Interviewer: The target is a bacterial addiction module antidote protein of the HigA family, with this sequence: MEMKNPVHPGLLIKECLDDLGVSVAEAAQGLGVTRQQLHKIIAQNSSVTPEMAFRLEKALGGVADTWLKMQMNYDLAQVRDRASSILVKKLTTKTAHL

The starting antibody Fv is: VH: QVQLQQWGAGLLKPSETLSLTCAVYGGSLERQKLSWIRQPPGKGLEWIGEIYYSVLINYNPSLKSRVTMSVDTSKNQFSLKVSSVTAADTAVYFCARLIRKFSGMDVWGKGTTVTVSS VL: QSVLTQPPSASGTPGQRVSISCSGSSSNIGSYYVWWYQQLPGTAPKLLIFKNNKRPSGVPDRFSGSKSGTSASLAISGLRSEDEADYYCAARDFSFPEVVFGTGTKVTVL

The predicted pose of the binder on its target:
Amino acid sequence: MEMKNPVHPGLLIKECLDDLGVSVAEAAQGLGVTRQQLHKIIAQNSSVTPEMAFRLEKALGGVADTWLKMQMNYDLAQVRDRASSILVKKLTTKTAHL
Amino acid sequence: QVQLQQWGAGLLKPSETLSLTCAVYGGSLERQKLSWIRQPPGKGLEWIGEIYYSVLINYNPSLKSRVTMSVDTSKNQFSLKVSSVTAADTAVYFCARLIRKFSGMDVWGKGTTVTVSS
Amino acid sequence: QSVLTQPPSASGTPGQRVSISCSGSSSNIGSYYVWWYQQLPGTAPKLLIFKNNKRPSGVPDRFSGSKSGTSASLAISGLRSEDEADYYCAARDFSFPEVVFGTGTKVTVL
């Protein structure tokens, strides 16, 4: 499934908290993380890790794998926007002198 | 403006699987929080579950073992399946969208009547 | 399992004020916003009140909501024949899955 404009999972986290009427401080306590860690993810300045994805599954629902896929899709989209500036040589077999 | 159109099988025998589909018009499915709600004849509303960004799927625990929701983003559709139906599953089934501004379900489908024969 | 309790019926004559209670608990109304839905006969529910006391565009101001502690109330002032409908409160509940509806109140206009 191709997402043309992938969103960072931080946006979904923020929307879930707003729907619940829960502050970032309350959410961080419930998630067992620091307010700073949660703020960084919501601001899209830090990634959802496997451990965070598991905490999100327990706290908000869904499946940890899908939280991670959302992060992966966002990260790949950012890289694709600058792909032409990533200089990589094709790896080939060494040619033996004959 | 978002609109919801729903369809599916209306008459089932006990033990069959109920399958309903809801199509979203006038907006992308990705940012929609979508729910299924049912209403037995002459009775109140029962929330079945919700799906958001294809990531968050939450089910009513009394139904969780028999219910599956899924999304087809290429068709802008989301679906409900209820396995092993009985007469107790006879109801009108609604799909609905929650909008963040309202923190509530503001757009509803017209409903699909499902009857499970005895 | 938690449920939001409403009176099964309420009635009034045109022009009167009708109030509908919605009784919950600390796990739902005490912790989360209350919604109200109007359901006319043979139709899907319509959002009437959100965030305890706010009206979507197009809902007349004679509909008002309030919340105190673990209870909520919907008031209909200036009752009209078109207000004859079923009314449901709703809230999230942290003890159970996500959304709990009230038992419903049928409003009759005499």

Which site are we looking at?

Designer: A mostly helical surface. It includes the target's hydrophobic L11, L12, C16, L20, W67 and M70, its acidic E15, D18 and D19, and loop residues such as V7, G21, G61 and G62. Numbering is sequential along each chain, with antibody residues marked heavy or light. Nothing here is assayed: structures and binding effects alike are model predictions.

Interviewer: What happens with heavy Y52K and Y53V, in CDR-H2?

Designer: The pair is predicted to weaken binding. Two aromatic rings give way to a lysine and a small branched side chain. Neither the starting design nor the variant docks reliably, so contacts cannot explain the loss.

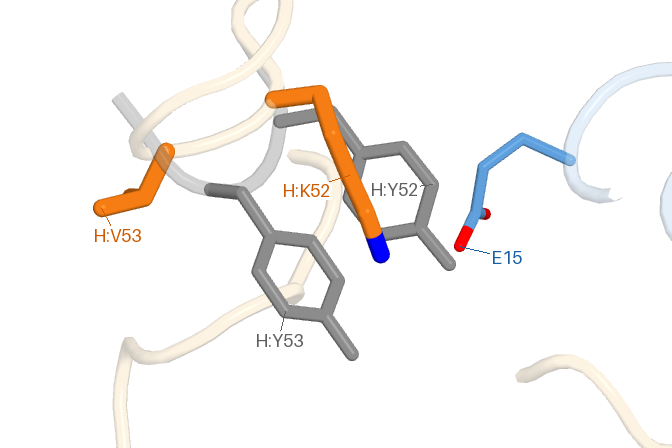
Heavy Y52K and Y53V near target E15, with the old binder overlaid on the new pose, old side chains gray, new ones orange and target residues blue. In every panel, a dashed line is a polar contact in that particular model; the text counts only contacts that most of the models share.

Interviewer: And light R92E, in CDR-L3?

Designer: The calculation disfavors it. The change reverses a charge, but with the antibody's placement uncertain, I cannot name a partner for either side chain.

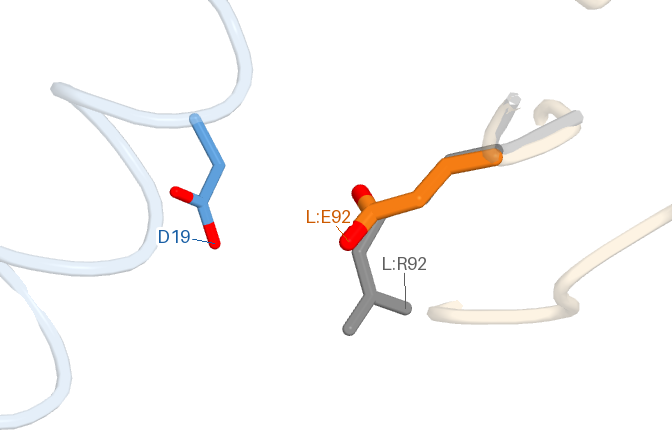
Light R92E near target D19, with the old binder overlaid on the new pose.

Interviewer: What about heavy E30M, in CDR-H1?

Designer: Predicted binding is about the same. Trading an acid for a flexible hydrophobic side chain leaves the docking unresolved, and the change is dropped.

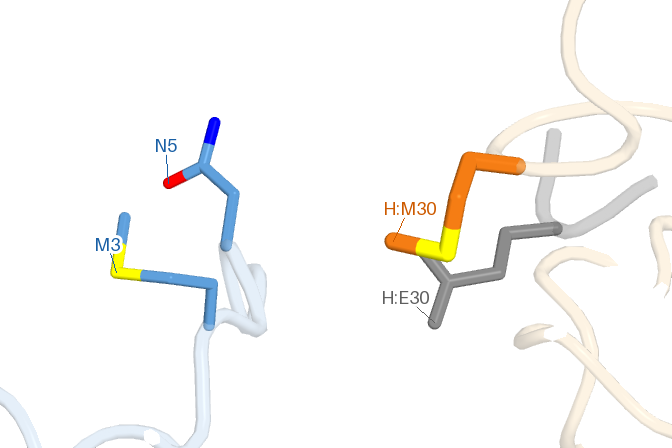
Heavy E30M with target M3 and N5.

Interviewer: How does heavy Y52T fare?

Designer: It is predicted to bind worse. Threonine keeps a hydroxyl and loses the ring, though again there is no trustworthy complex to interpret. The starting design remains the parent sequence.

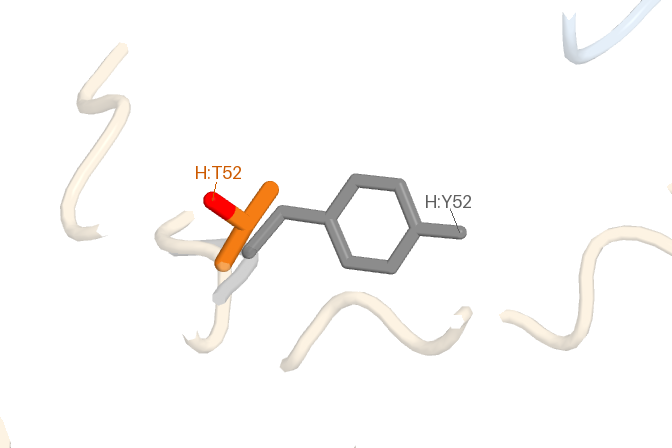
Heavy Y52T, with the old binder overlaid on the new pose.

Interviewer: What comes of heavy Y53W together with heavy F102S, in CDR-H3?

Designer: The modelled interface improves, and this variant becomes the parent sequence. A definite binding arrangement emerges, with heavy W53 lying against target V7, L11, L12 and E15, while heavy S102 makes no consistent contact. The broad indole ring plausibly suits that largely hydrophobic patch, but the changes arrive together, so neither can take the credit alone.

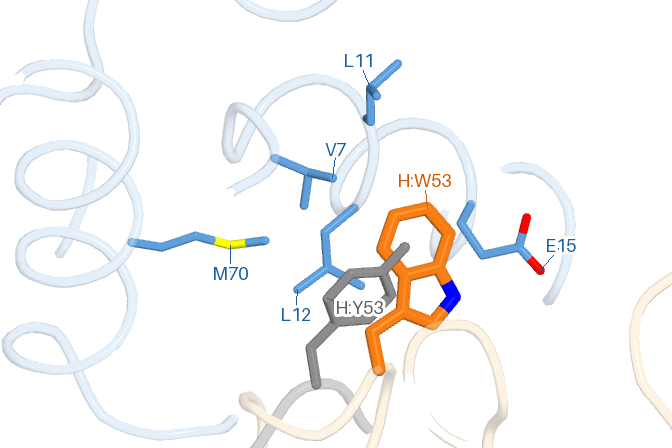
Heavy Y53W with target V7, L11, L12, E15 and M70.

Interviewer: And heavy L56D, in CDR-H2?

Designer: It is predicted to bind far worse. Heavy L56 nestles against target L12, G61, G62 and W67, and with aspartate the antibody no longer docks reliably. A likely reason is the cost of burying a charge against a nonpolar surface.

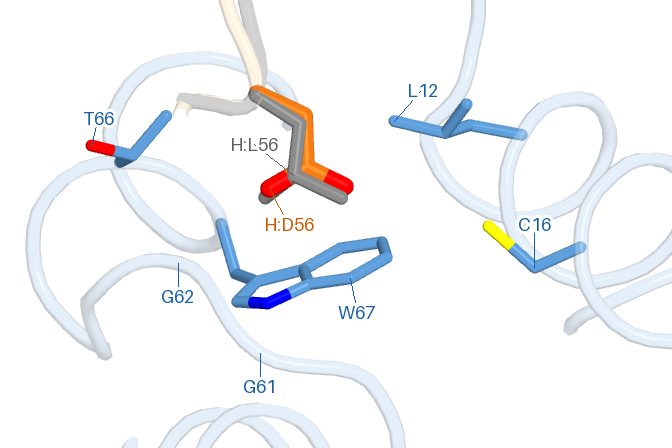
Heavy L56D overlaid on the earlier pose, with target L12, C16, G61, G62, T66 and W67.

Interviewer: What does heavy N58K do in the same loop?

Designer: The modelled interface deteriorates. Heavy N58 rests on target G61 and hydrogen-bonds to the backbone of G62, whereas the lysine variant has no dependable placement. A short amide probably fits this backbone better than a long, charged side chain.

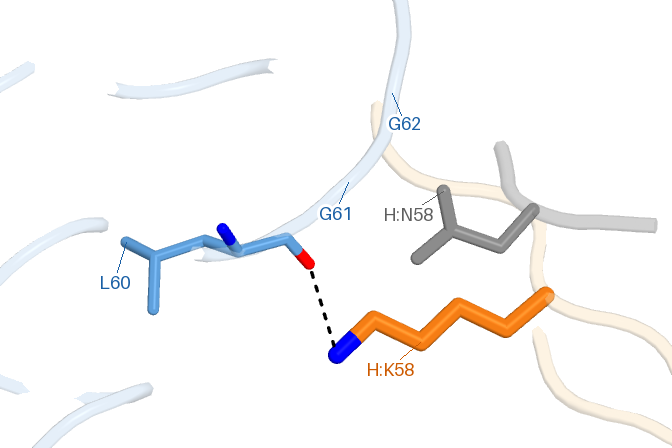
Heavy N58K with target L60, G61 and G62.

Interviewer: What about heavy Y52K by itself?

Designer: It is predicted to strengthen binding greatly, and it joins the parent sequence. The tyrosine contacts target L12 and C16 and hydrogen-bonds to D19. Lysine keeps the C16 contact and forms a salt bridge with D19, which probably suits this acidic helix better.

The neighbors shift too. Heavy K33 gains contact with target D19, heavy S102 gains a backbone hydrogen bond to it, and heavy K101 moves its backbone bond from D19 to E15. Heavy R100 loses its salt bridge to target E15. Since heavy Y52K is disfavored alongside Y53V in the starting design, its value seems to depend on its surroundings.

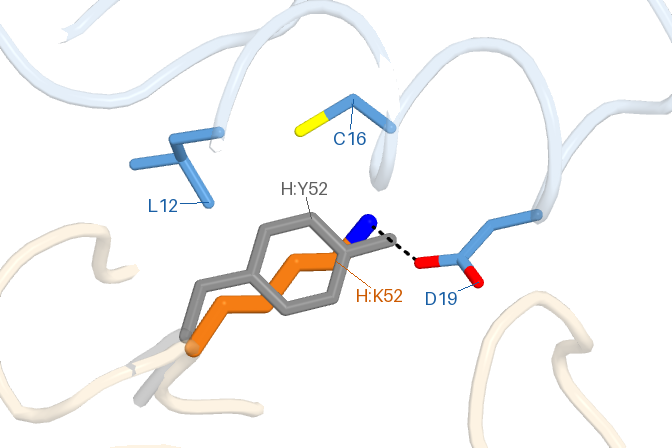
Heavy Y52K with target L12, C16 and D19.

Interviewer: And heavy S54R, also in CDR-H2?

Designer: That variant is predicted to bind worse. Serine only grazes target M1, and arginine only grazes target K4. Meanwhile heavy T73 loses contact with target M1, and heavy K101 loses its backbone bond to target E15 and its contact with D18. The larger side chain may unsettle nearby interactions while adding little.

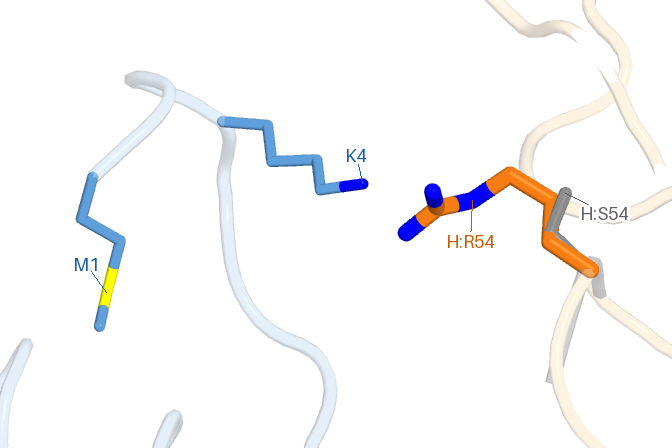
Heavy S54R with target M1 and K4.

Interviewer: How do heavy K52F and S54G fare together?

Designer: The calculation strongly disfavors them. Heavy F52 lies against target L12, E15 and C16 but cannot form the salt bridge to D19, and heavy G54 has no lasting contact. Heavy R100 regains its salt bridge to target E15, and heavy K101 its backbone bond to D19. However, heavy K33 loses its packing and salt bridge with target E15, and heavy R31 leaves V7. Lost charge pairing is a plausible cause, though glycine's flexibility could contribute.

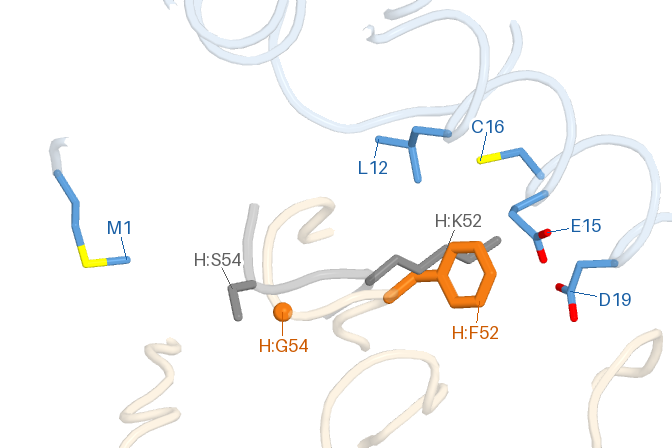
Heavy K52F and S54G with target M1, L12, E15, C16 and D19.

Interviewer: What happens with heavy G104A, in CDR-H3?

Designer: It is favored by the calculation and enters the parent sequence. Neither residue holds a contact with the target, and heavy T73 loses its contact with target M1, so the contacts do not explain the gain. Alanine might restrict the loop's motion, but that is conjecture.

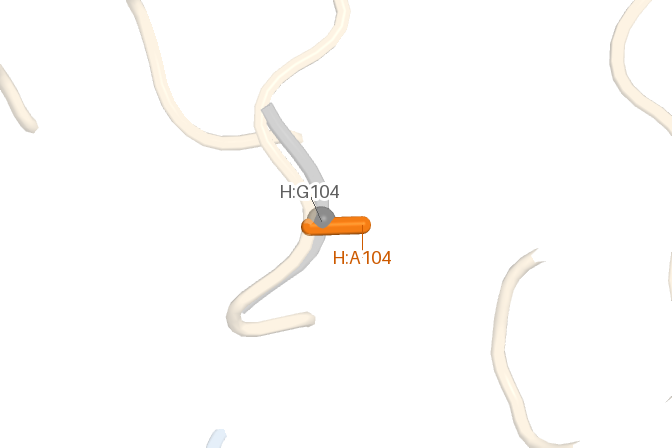
Heavy G104A, with no target residue near enough to draw.

Interviewer: And light Y32K, in CDR-L1?

Designer: Predicted binding is essentially unchanged, so the parent sequence keeps tyrosine. The ring sits against target L20, which lysine merely brushes, suggesting that this particular contact is dispensable.

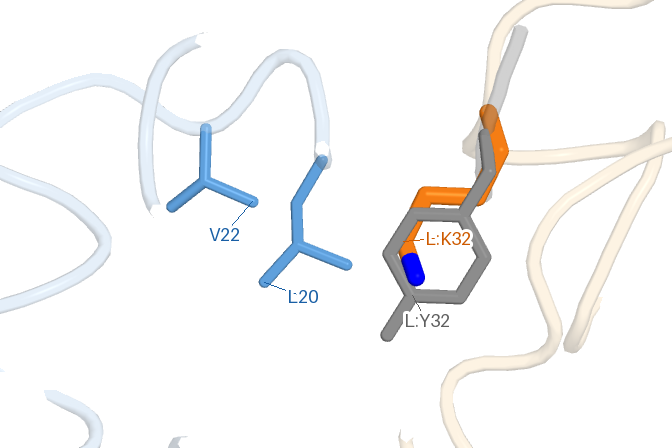
Light Y32K with target L20 and V22.

Interviewer: What about heavy R31E in CDR-H1 with heavy K101R in CDR-H3?

Designer: Together they are predicted to weaken binding. Heavy R101 keeps the lysine's backbone bond to target E15 and its contact with D18, and adds a salt bridge to D18. Heavy E31, however, loses the arginine's contact with target V7 and brings negative charge toward an acidic site. That may outweigh the new bridge, but the two effects are not separated.

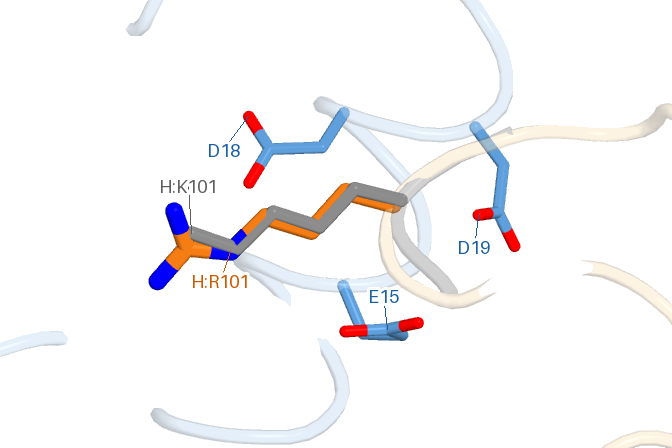
Heavy K101R with target E15, D18 and D19.

Interviewer: What comes of heavy W53F with heavy S102F?

Designer: The modelled interface deteriorates. Heavy F53 retains the tryptophan's contacts with target V7, L11, L12 and E15 and also reaches M70. Heavy F102 retains the backbone bond to target D19, while light Y33 loses contact with target G21. Either the smaller ring at heavy 53 or the restored bulk at heavy 102 could be responsible.

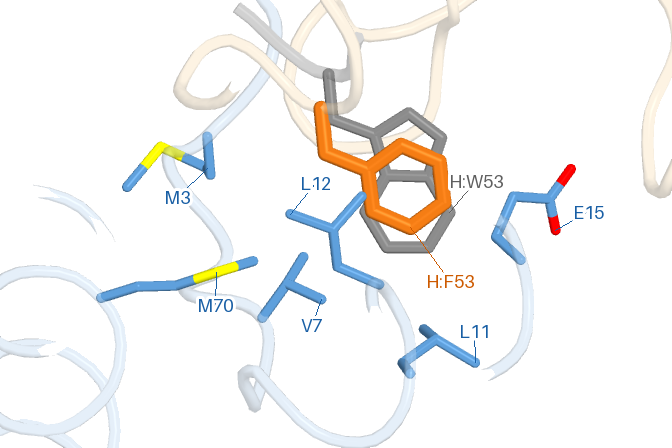
Heavy W53F with target M3, V7, L11, L12, E15 and M70.

Interviewer: And heavy E30D with heavy K101G?

Designer: The calculation finds little difference, and the parent sequence stays. Heavy D30 gives up a glancing contact with target N5. Heavy G101 loses the contact with target D18 but keeps the backbone bond to E15, and heavy K52 comes away from target C16. The backbone at heavy 101 may therefore matter more than its side chain.

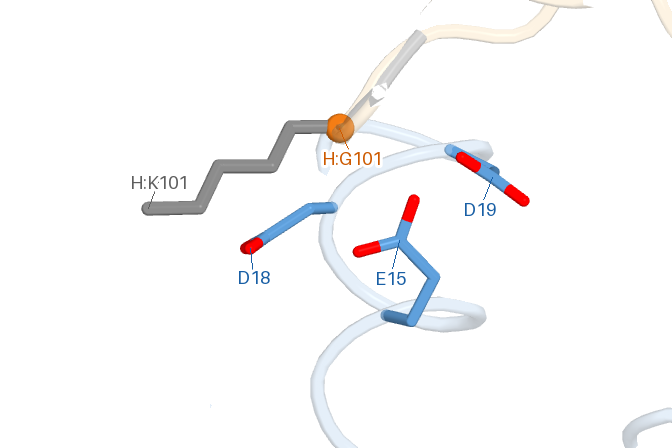
Heavy K101G with target E15, D18 and D19.

Interviewer: How about heavy S103A in CDR-H3 with light Y33N in CDR-L1?

Designer: This variant is predicted to bind worse. Heavy S103 hydrogen-bonds to the backbone of target D19, while alanine, lacking the hydroxyl, hardly reaches that residue. Light Y33 lies against target G21, which the smaller asparagine only skims. Either loss could account for the result.

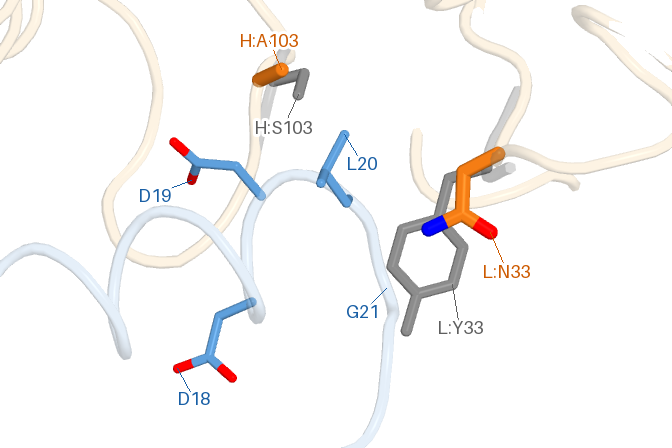
Heavy S103A and light Y33N with target D18, D19, L20 and G21.

Interviewer: Which design comes out best overall?

Designer: The one carrying heavy Y52K, Y53W, F102S and G104A. It is predicted to bind far better than the start, with a confidently modelled interface. Its sequence is: VH: QVQLQQWGAGLLKPSETLSLTCAVYGGSLERQKLSWIRQPPGKGLEWIGEIKWSVLINYNPSLKSRVTMSVDTSKNQFSLKVSSVTAADTAVYFCARLIRKSSAMDVWGKGTTVTVSS VL: QSVLTQPPSASGTPGQRVSISCSGSSSNIGSYYVWWYQQLPGTAPKLLIFKNNKRPSGVPDRFSGSKSGTSASLAISGLRSEDEADYYCAARDFSFPEVVFGTGTKVTVL

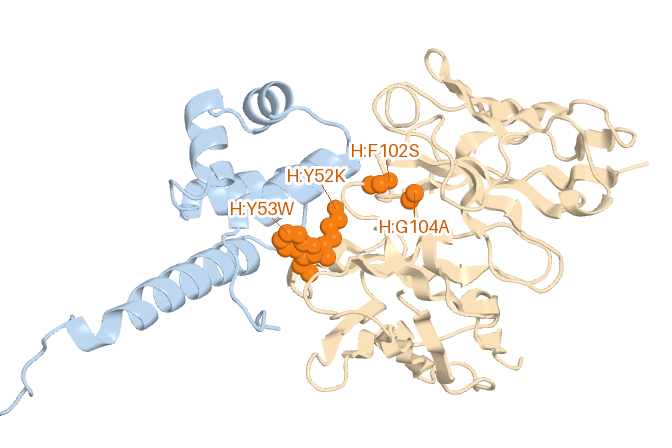
The whole final complex, with the target pale blue, the binder pale orange and side chains that differ from the start as orange spheres.

Interviewer: So what does this target want from a binder?

Designer: The predictions favor hydrophobic cover beside positive charge. In CDR-H2, the large aromatic heavy W53 covers target V7, L11 and L12, while the aliphatic heavy V55 meets target T66 and M70, and heavy L56 meets L12 and W67. Lysines answer the target's acids, with heavy K33 bridging to E15 and D19 and heavy K52 to D19.

Short polar side chains engage the target's backbone, heavy N58 at L60 and G62 and heavy S103 at D19. Heavy K101 and S102 add backbone hydrogen bonds, and alanine is favored over glycine at heavy 104. Light Y32 and R92 rest on target L20, and light Y33 on G21.

The predictions argue against aspartate at heavy 56, lysine at heavy 58 and arginine at heavy 54, so positive charge appears to need a well-placed partner. With less certainty, because the changes come in pairs, they also discourage swapping heavy K52 or W53 for phenylalanine, making heavy 31 acidic, or trimming heavy S103 and light Y33.